The target is a DUF4160 domain-containing protein from Cyanophyceae, possibly one domain of a longer chain. Its site is mostly helical, with a hydrophobic patch beside several acidic side chains. The binder is a nanobody, numbered sequentially along its chain. All structures and binding outcomes here are computed rather than measured.

Target sequence: MPTILYIRGWRLFFYSNEGTEPIHIHAQKAEKDCKYWLNVASYEIQEAYSYNMSGKDTREVRKIILQNFDDIVEEWERVFGGQ

Starting nanobody: QVQLVESGGGLVQAGDSLRLSCAASGRYFSLVGMGWFRQALGKEREFVAVISSNGGSTYYTDSVKGRFTISRDNAKNTVYLQMNSLKPEDTAVYYCARRRLSIRGLSPLESNYRYWGQGTQVTVSS

Co-folded model of the target and the binder:
Amino acid sequence: MPTILYIRGWRLFFYSNEGTEPIHIHAQKAEKDCKYWLNVASYEIQEAYSYNMSGKDTREVRKIILQNFDDIVEEWERVFGGQ
Amino acid sequence: QVQLVESGGGLVQAGDSLRLSCAASGRYFSLVGMGWFRQALGKEREFVAVISSNGGSTYYTDSVKGRFTISRDNAKNTVYLQMNSLKPEDTAVYYCARRRLSIRGLSPLESNYRYWGQGTQVTVSS
């Protein structure tokens, strides 16, 4: 599972076996873990799940995902879009 | 990977028309705005025209209004620039550019564009 981005301690990545799911991103920092669906048409994200995340953690990770939205979509398509 | 390939440039006479095409690869073409920029020798690159993702809205720099028309064909992943009544001051390398997914509206800033073509030369002689 390659790291796509590493920002302020958050590791953003895909699992290689999830390419048939709707586009999403996982984020981890220490024991904190979350997954967000990306709605490309609306430029929105929706939480799939979170684990050990504070309100501050959630605000931070959502900001990182939205700020890097185009890069995440591009990498998803690079890894899974040709299959 | 998204690639943009311009075509249709050339040498023409003042008053002539020319149609530029830009073929785009990639899955999300219909979700993004597209633009044309140009750069004359010794000058900064400047905005020419932009079209919204569905083609419903356009915006042009003042010097080309009424002469240039931007259009798109989402089925062919192609954007066009129809250039009528060409003038020597239209001489430039013309670049196709694809807007970022995160950008709404039609603001002409170059930073709003994620991908750029290699350019096609348009030369207008008097």

The target presents Val40, Ala41, Ser42, Phe69, Asp70, Asp71, Val73, Glu74 and Glu77 on helices, and Tyr43 on a strand. The nanobody meets it mainly through CDR1 and CDR3, where all the mutations lie.

## Step 1: Tyr28

The Tyr28Ser variant is set against the starting design, and its predicted binding is weaker. In CDR1, Tyr28 lies against the target's Val40, Val73 and Glu77 and hydrogen-bonds to Glu77. Serine keeps a hydroxyl but probably lacks the reach and bulk for either job, and the variant has no reliable pose.

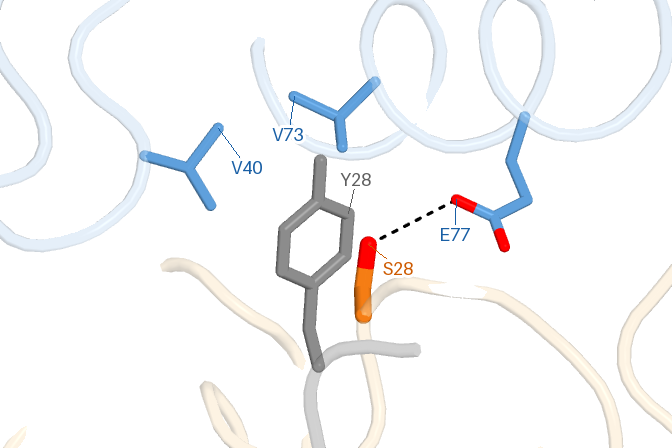
Tyr28Ser beside target Val40, Val73 and Glu77, with the old side chain gray, the new one orange and the target's residues blue. Only one of the repeated predictions is pictured each time, with dashes for its possible hydrogen bonds; only those that persist from model to model count as bonds in the text.

## Step 2: Leu101 and Arg114

Under Leu101Val + Arg114Tyr, predicted affinity holds about steady. In CDR3, Val101 trades the target's Val73 for Phe69, keeping its contacts with Val40 and Asp70. Tyr114 replaces salt bridges to target Asp71 and Glu74 with packing and a hydrogen bond to Asp71. Binder Arg98 picks up Glu74, while Tyr28 loses Glu77. Gains and losses may cancel, and the starting design remains the running best.

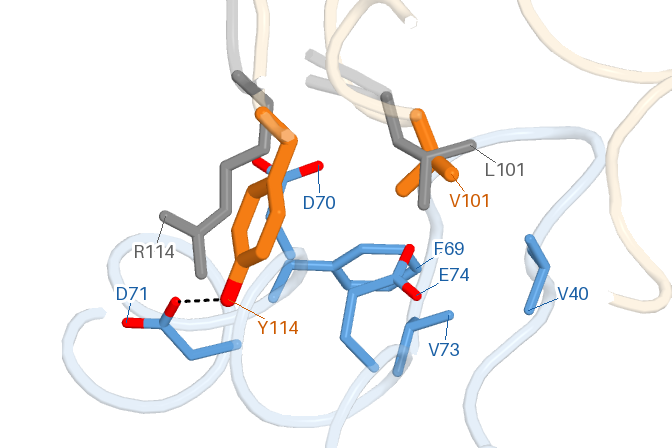
Leu101Val + Arg114Tyr with target Val40, Phe69, Asp70, Asp71, Val73 and Glu74.

## Step 3: Leu101

Leu101Phe brings a gain in predicted affinity and becomes the running best. Phenylalanine keeps leucine's contacts with target Val40, Asp70 and Val73, including the backbone hydrogen bond to Asp70, and adds Phe69. The ring probably fills the hydrophobic patch more completely.

Elsewhere, binder Val2 and Arg98 gain contacts with target Glu74, and Tyr115 hydrogen-bonds to the Asp70 backbone. Binder Leu31 leaves Ala41, and Arg114 lets go of Glu74.

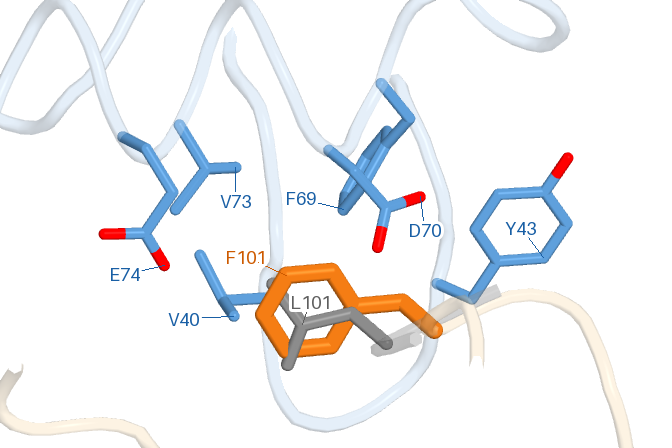
Leu101Phe with target Val40, Phe69, Asp70 and Val73.

## Step 4: Leu31, Phe101 and Arg104

Following Leu31Ala + Phe101Met + Arg104Val, the modelled complex is far less stable, and its geometry is uncertain. Leu31 in CDR1 and Phe101 both cover target Val40, while Arg104 in CDR3 only grazes Ala41, Ser42 and Tyr43. Thinner hydrophobic cover is a plausible cause, though the three effects cannot be separated.

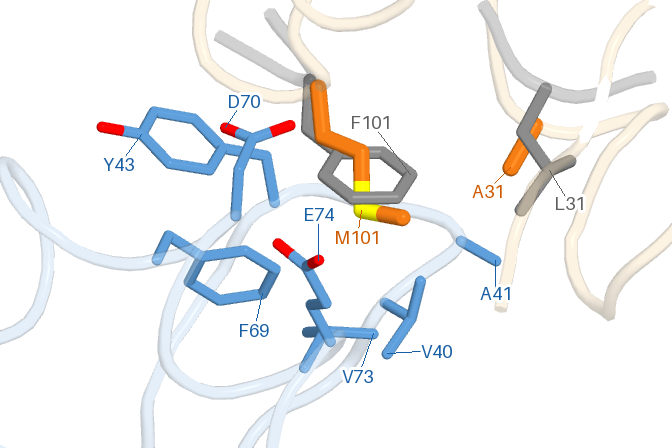
Phe101Met and Leu31Ala near target Val40, Ala41, Phe69 and Val73.

## Step 5: Tyr28 and Phe101

With Tyr28Phe + Phe101Tyr, predicted affinity falls far below the running best, and no dependable pose emerges. The pair removes the hydroxyl that bonds to target Glu77 and adds one to the ring facing Val40, Phe69 and Val73. Either could be costly, since burying a hydroxyl generally requires a polar partner.

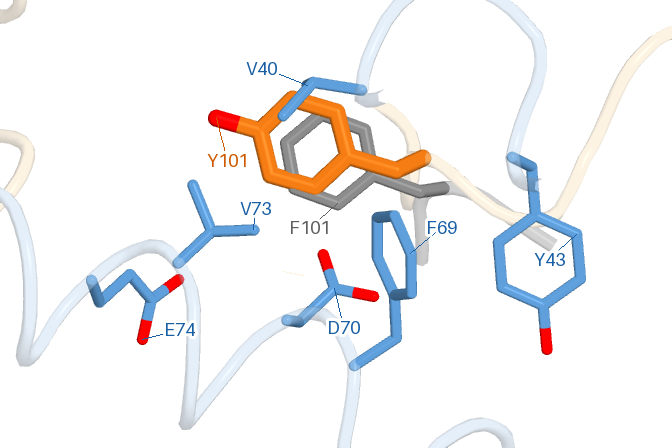
Phe101Tyr with target Val40, Phe69, Asp70 and Val73.

## Step 6: Tyr28, Arg100 and Phe101

Set against the running best, Tyr28Ile + Arg100Lys + Phe101Leu is predicted to bind far more weakly, with no clear placement. Arg100 in CDR3 only brushes target Asp70, and lysine keeps its charge. The likelier problem is the loss of both aromatic rings over target Val40 and Val73.

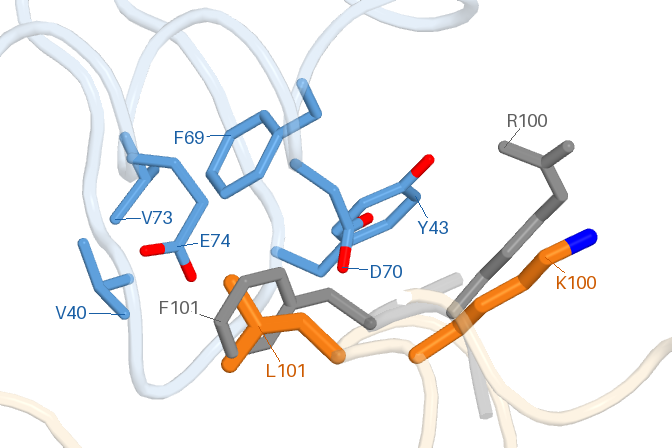
Phe101Leu and Arg100Lys near target Val40, Phe69, Asp70 and Val73.

## Step 7: Arg27

Under Arg27Asn, predicted affinity goes down. Arg27 in CDR1 forms a salt bridge with target Glu77. Asparagine still touches that glutamate and hydrogen-bonds to it, but is shorter and neutral. This single mutation suggests that a charged partner suits Glu77 better than a merely polar one.

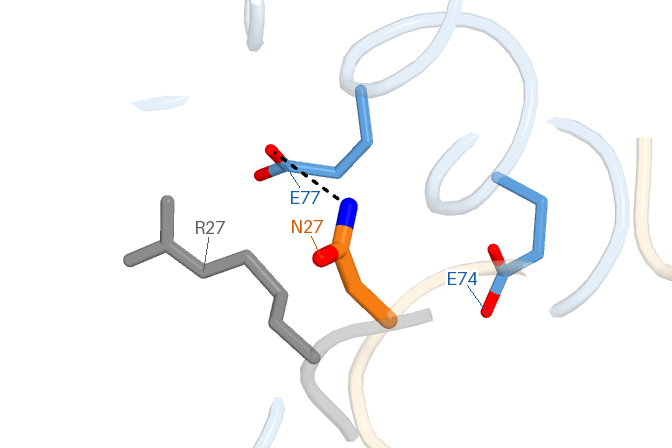
Arg27Asn with target Glu74 and Glu77.

## Step 8: Val32, Ile103 and Arg114

Val32Asn + Ile103Arg + Arg114Lys shows a large loss in predicted affinity and cannot be placed with confidence. Binder Val32 and Ile103 have no steady target contact, and lysine could in principle preserve Arg114's salt bridge to target Asp71. The contacts do not explain the result, though the two hydrophobic residues may support the loops' shape.

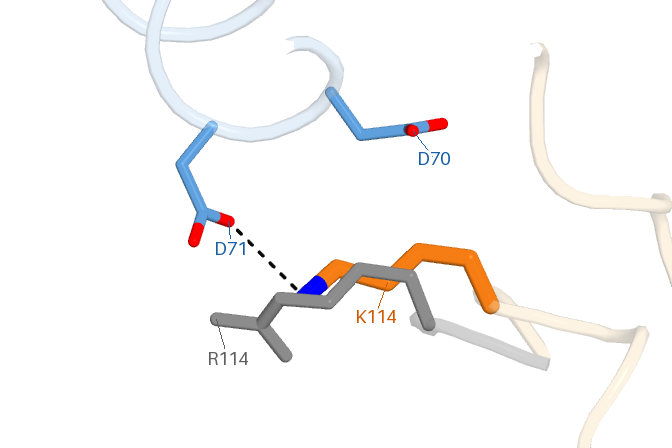
Arg114Lys with target Asp70 and Asp71.

## Step 9: Phe101 and Ser102

Following Phe101Tyr + Ser102Phe, the modelled complex is much less stable, and its pose is unresolved. Ser102 in CDR3 rests against target Tyr43, where a large ring may not fit. Tyr101 again brings a hydroxyl to the hydrophobic patch, but neither of its appearances tests it alone.

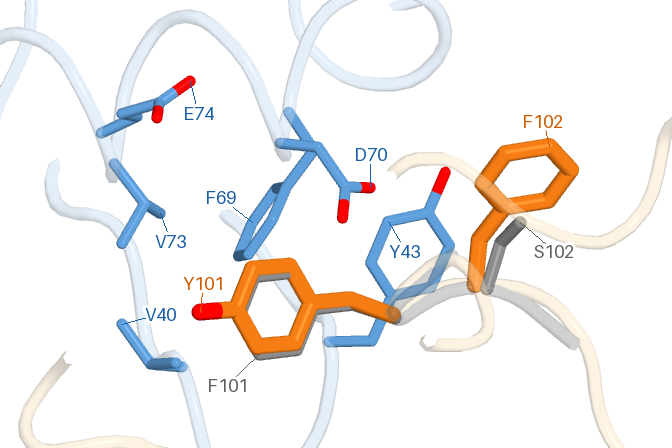
Phe101Tyr + Ser102Phe near target Val40, Tyr43, Phe69 and Val73.

## Step 10: Arg98, Arg100 and Arg104

With Arg98Tyr + Arg100Asn + Arg104Tyr, predicted affinity is greatly diminished, and no trustworthy pose remains. Arg98 supplies a salt bridge to target Glu74, while the other two arginines make only glancing contacts. Removing three positive charges from CDR3 probably weakens its attraction to this acidic site.

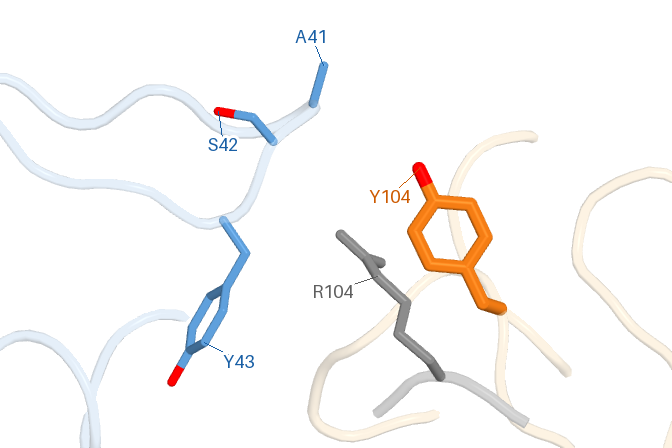
Arg104Tyr, laid onto the earlier design's pose, beside target Ala41, Ser42 and Tyr43.

## Step 11: Tyr28, Arg99 and Arg100

Tyr28Arg + Arg99Asp + Arg100Phe is predicted to bind far worse than the running best, and its position on the target is uncertain. The variant gives up the ring over target Val40 and Val73. It also replaces two CDR3 arginines at the edge of target Asp70, one with an aspartate that could repel it.

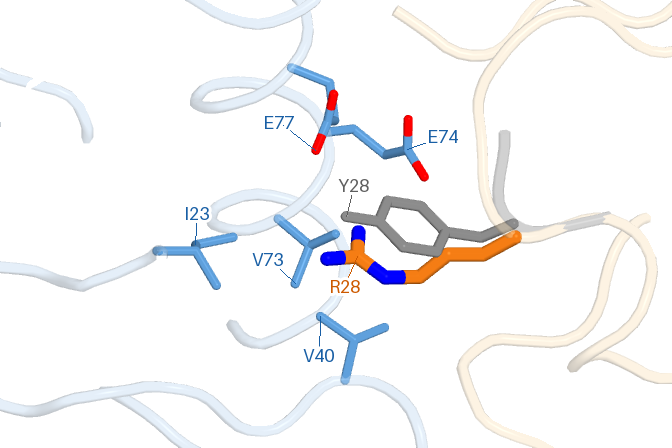
Tyr28Arg, laid onto the earlier design's pose, near target Val40, Val73 and Glu77.

## Step 12: Arg99 and Arg104

Under Arg99Leu + Arg104Lys, predicted affinity goes up, and both mutations join the running best. Leu99 only skims target Asp70, and Lys104 only skims Ala41, Ser42 and Tyr43, just as the arginines do. The contacts leave the gain unexplained, but a positive charge at position 99 appears dispensable.

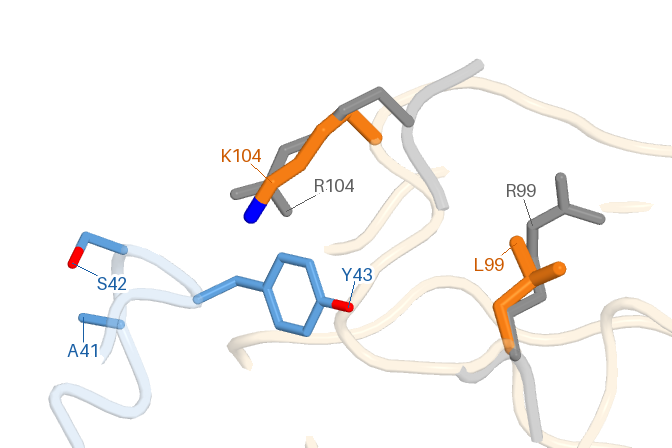
Arg104Lys and Arg99Leu, with target Ala41, Ser42 and Tyr43.

## Step 13: Tyr28 and Arg114

Tyr28Leu + Arg114Phe gives a steep loss in predicted affinity and no convincing pose. Neither new side chain can replace the polar link of the old one: Tyr28's hydrogen bond to target Glu77, or Arg114's salt bridge to target Asp71. Hydrophobic bulk alone seems insufficient for this pair.

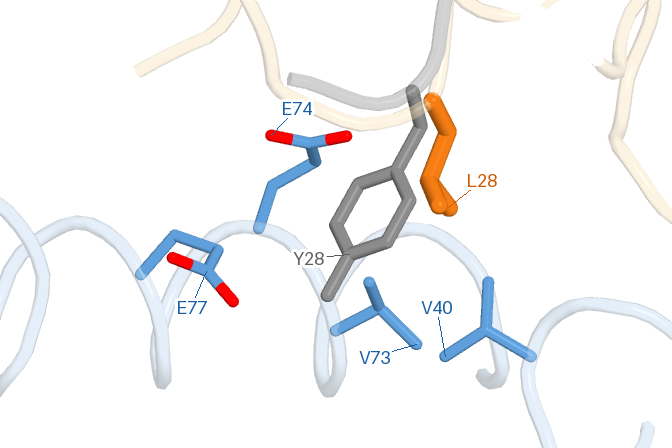
Tyr28Leu, laid onto the earlier design's pose, near target Val40, Val73 and Glu77.

## Step 14: Leu31, Phe101 and Arg114

Following Leu31Ile + Phe101Trp + Arg114Tyr, the modelled complex is far less stable, with no well-defined arrangement. Tryptophan may overfill the space by target Val40, Phe69 and Val73, while isoleucine reshapes the neighboring contact with Val40. Tyr114 gives up the salt bridge to target Asp71, although it appears in step 2 without a net loss.

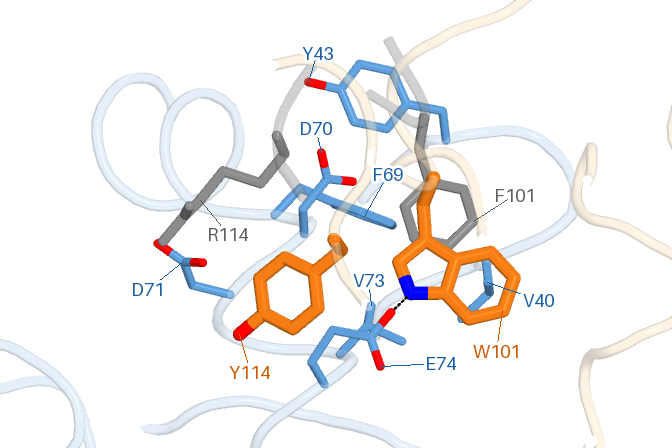
Phe101Trp and Arg114Tyr with target Val40, Phe69, Asp71 and Val73.

## Step 15: Arg27, Ser102 and Tyr115

With Arg27Lys + Ser102Ala + Tyr115Trp, predicted affinity improves over the running best, and all three are carried forward. Lys27 keeps the salt bridge to target Glu77, and Ala102 still rests on Tyr43. At the end of CDR3, Trp115 lies against target Glu74 but lacks tyrosine's hydrogen bonds to Asp71 and the Asp70 backbone. Binder Arg98 also loses a salt bridge to Asp70. These contacts do not account for the gain, and no one mutation can take the credit.

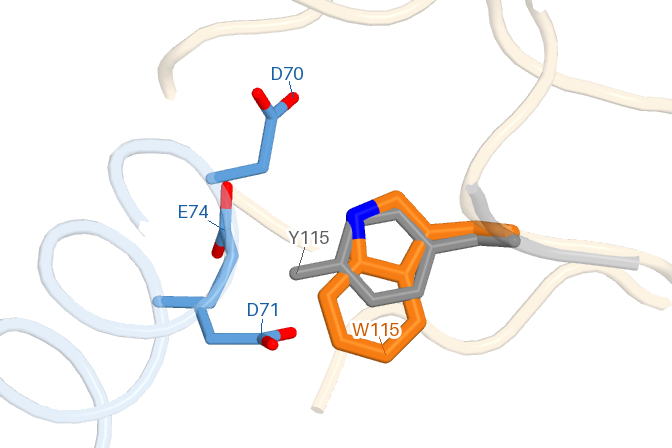
Tyr115Trp with target Asp70, Asp71 and Glu74.

## Step 16: Tyr28 and Ala102

Set against the running best, Tyr28Phe + Ala102Ser is far weaker in predicted binding. Phe28 still covers target Val40, Val73 and Glu77 but cannot hydrogen-bond to Glu77, while Ser102 stays against Tyr43. New contacts from binder Lys104 to Tyr43, and from Arg114 and Trp115 to Glu74, do not compensate. Because earlier running bests carry Ser102, the missing Tyr28 hydroxyl is the likelier cause, though it is not isolated and step 2 tolerates losing that bond.

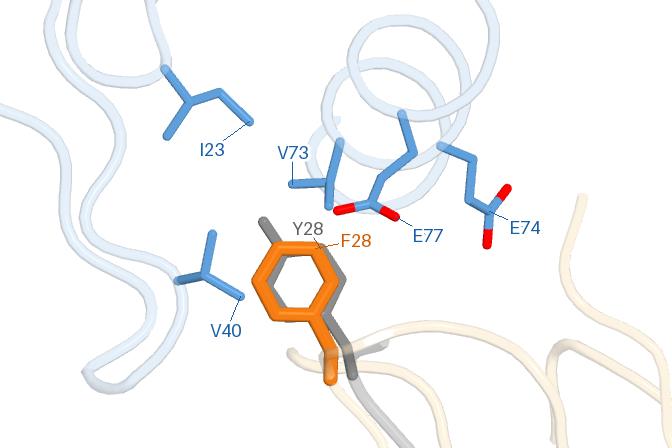
Tyr28Phe with target Val40, Val73 and Glu77.

## The resulting design

The best design comes from step 15 and carries Arg27Lys + Arg99Leu + Leu101Phe + Ser102Ala + Arg104Lys + Tyr115Trp. It is predicted to bind far better than the start, with moderate confidence in its modelled interface.

Final nanobody: QVQLVESGGGLVQAGDSLRLSCAASGKYFSLVGMGWFRQALGKEREFVAVISSNGGSTYYTDSVKGRFTISRDNAKNTVYLQMNSLKPEDTAVYYCARLRFAIKGLSPLESNYRWWGQGTQVTVSS

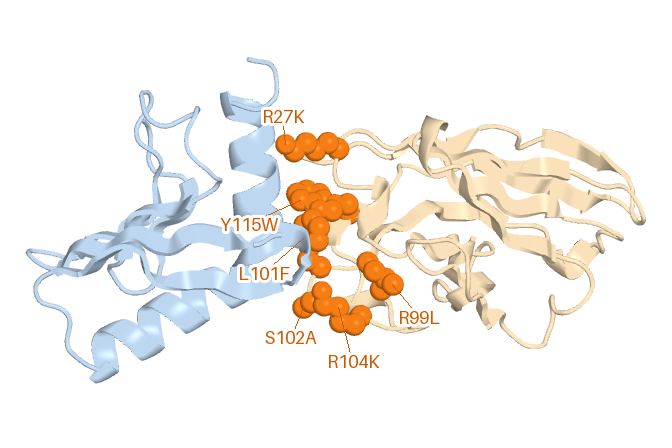
The whole final complex, with the target pale blue, the binder pale orange and the side chains that differ from the start as orange spheres.

## What this target wants

The predictions favor two aromatic residues over the target's hydrophobic patch. Binder Phe101 covers Val40, Phe69 and Val73 and hydrogen-bonds through its backbone to Asp70. Binder Tyr28 covers Val40 and Val73 and offers its hydroxyl to Glu77. Leu31 adds packing against target Val40 and Ala41.

Around that patch, the favored design pairs positive charges with the target's acids: Lys27 with Glu77, Arg98 with Glu74, and Arg114 with Asp71. The evidence for charge is clearest at position 27. A small residue at binder position 102 suits target Tyr43, and Trp115 and framework Val2 sit against target Glu74.

The predictions argue against replacing Tyr28, neutralizing position 27, or stripping several positive charges from CDR3 at once. Every variant that replaces Phe101 or enlarges position 102 also fares poorly, but those mutations come in combinations, so their individual costs remain uncertain.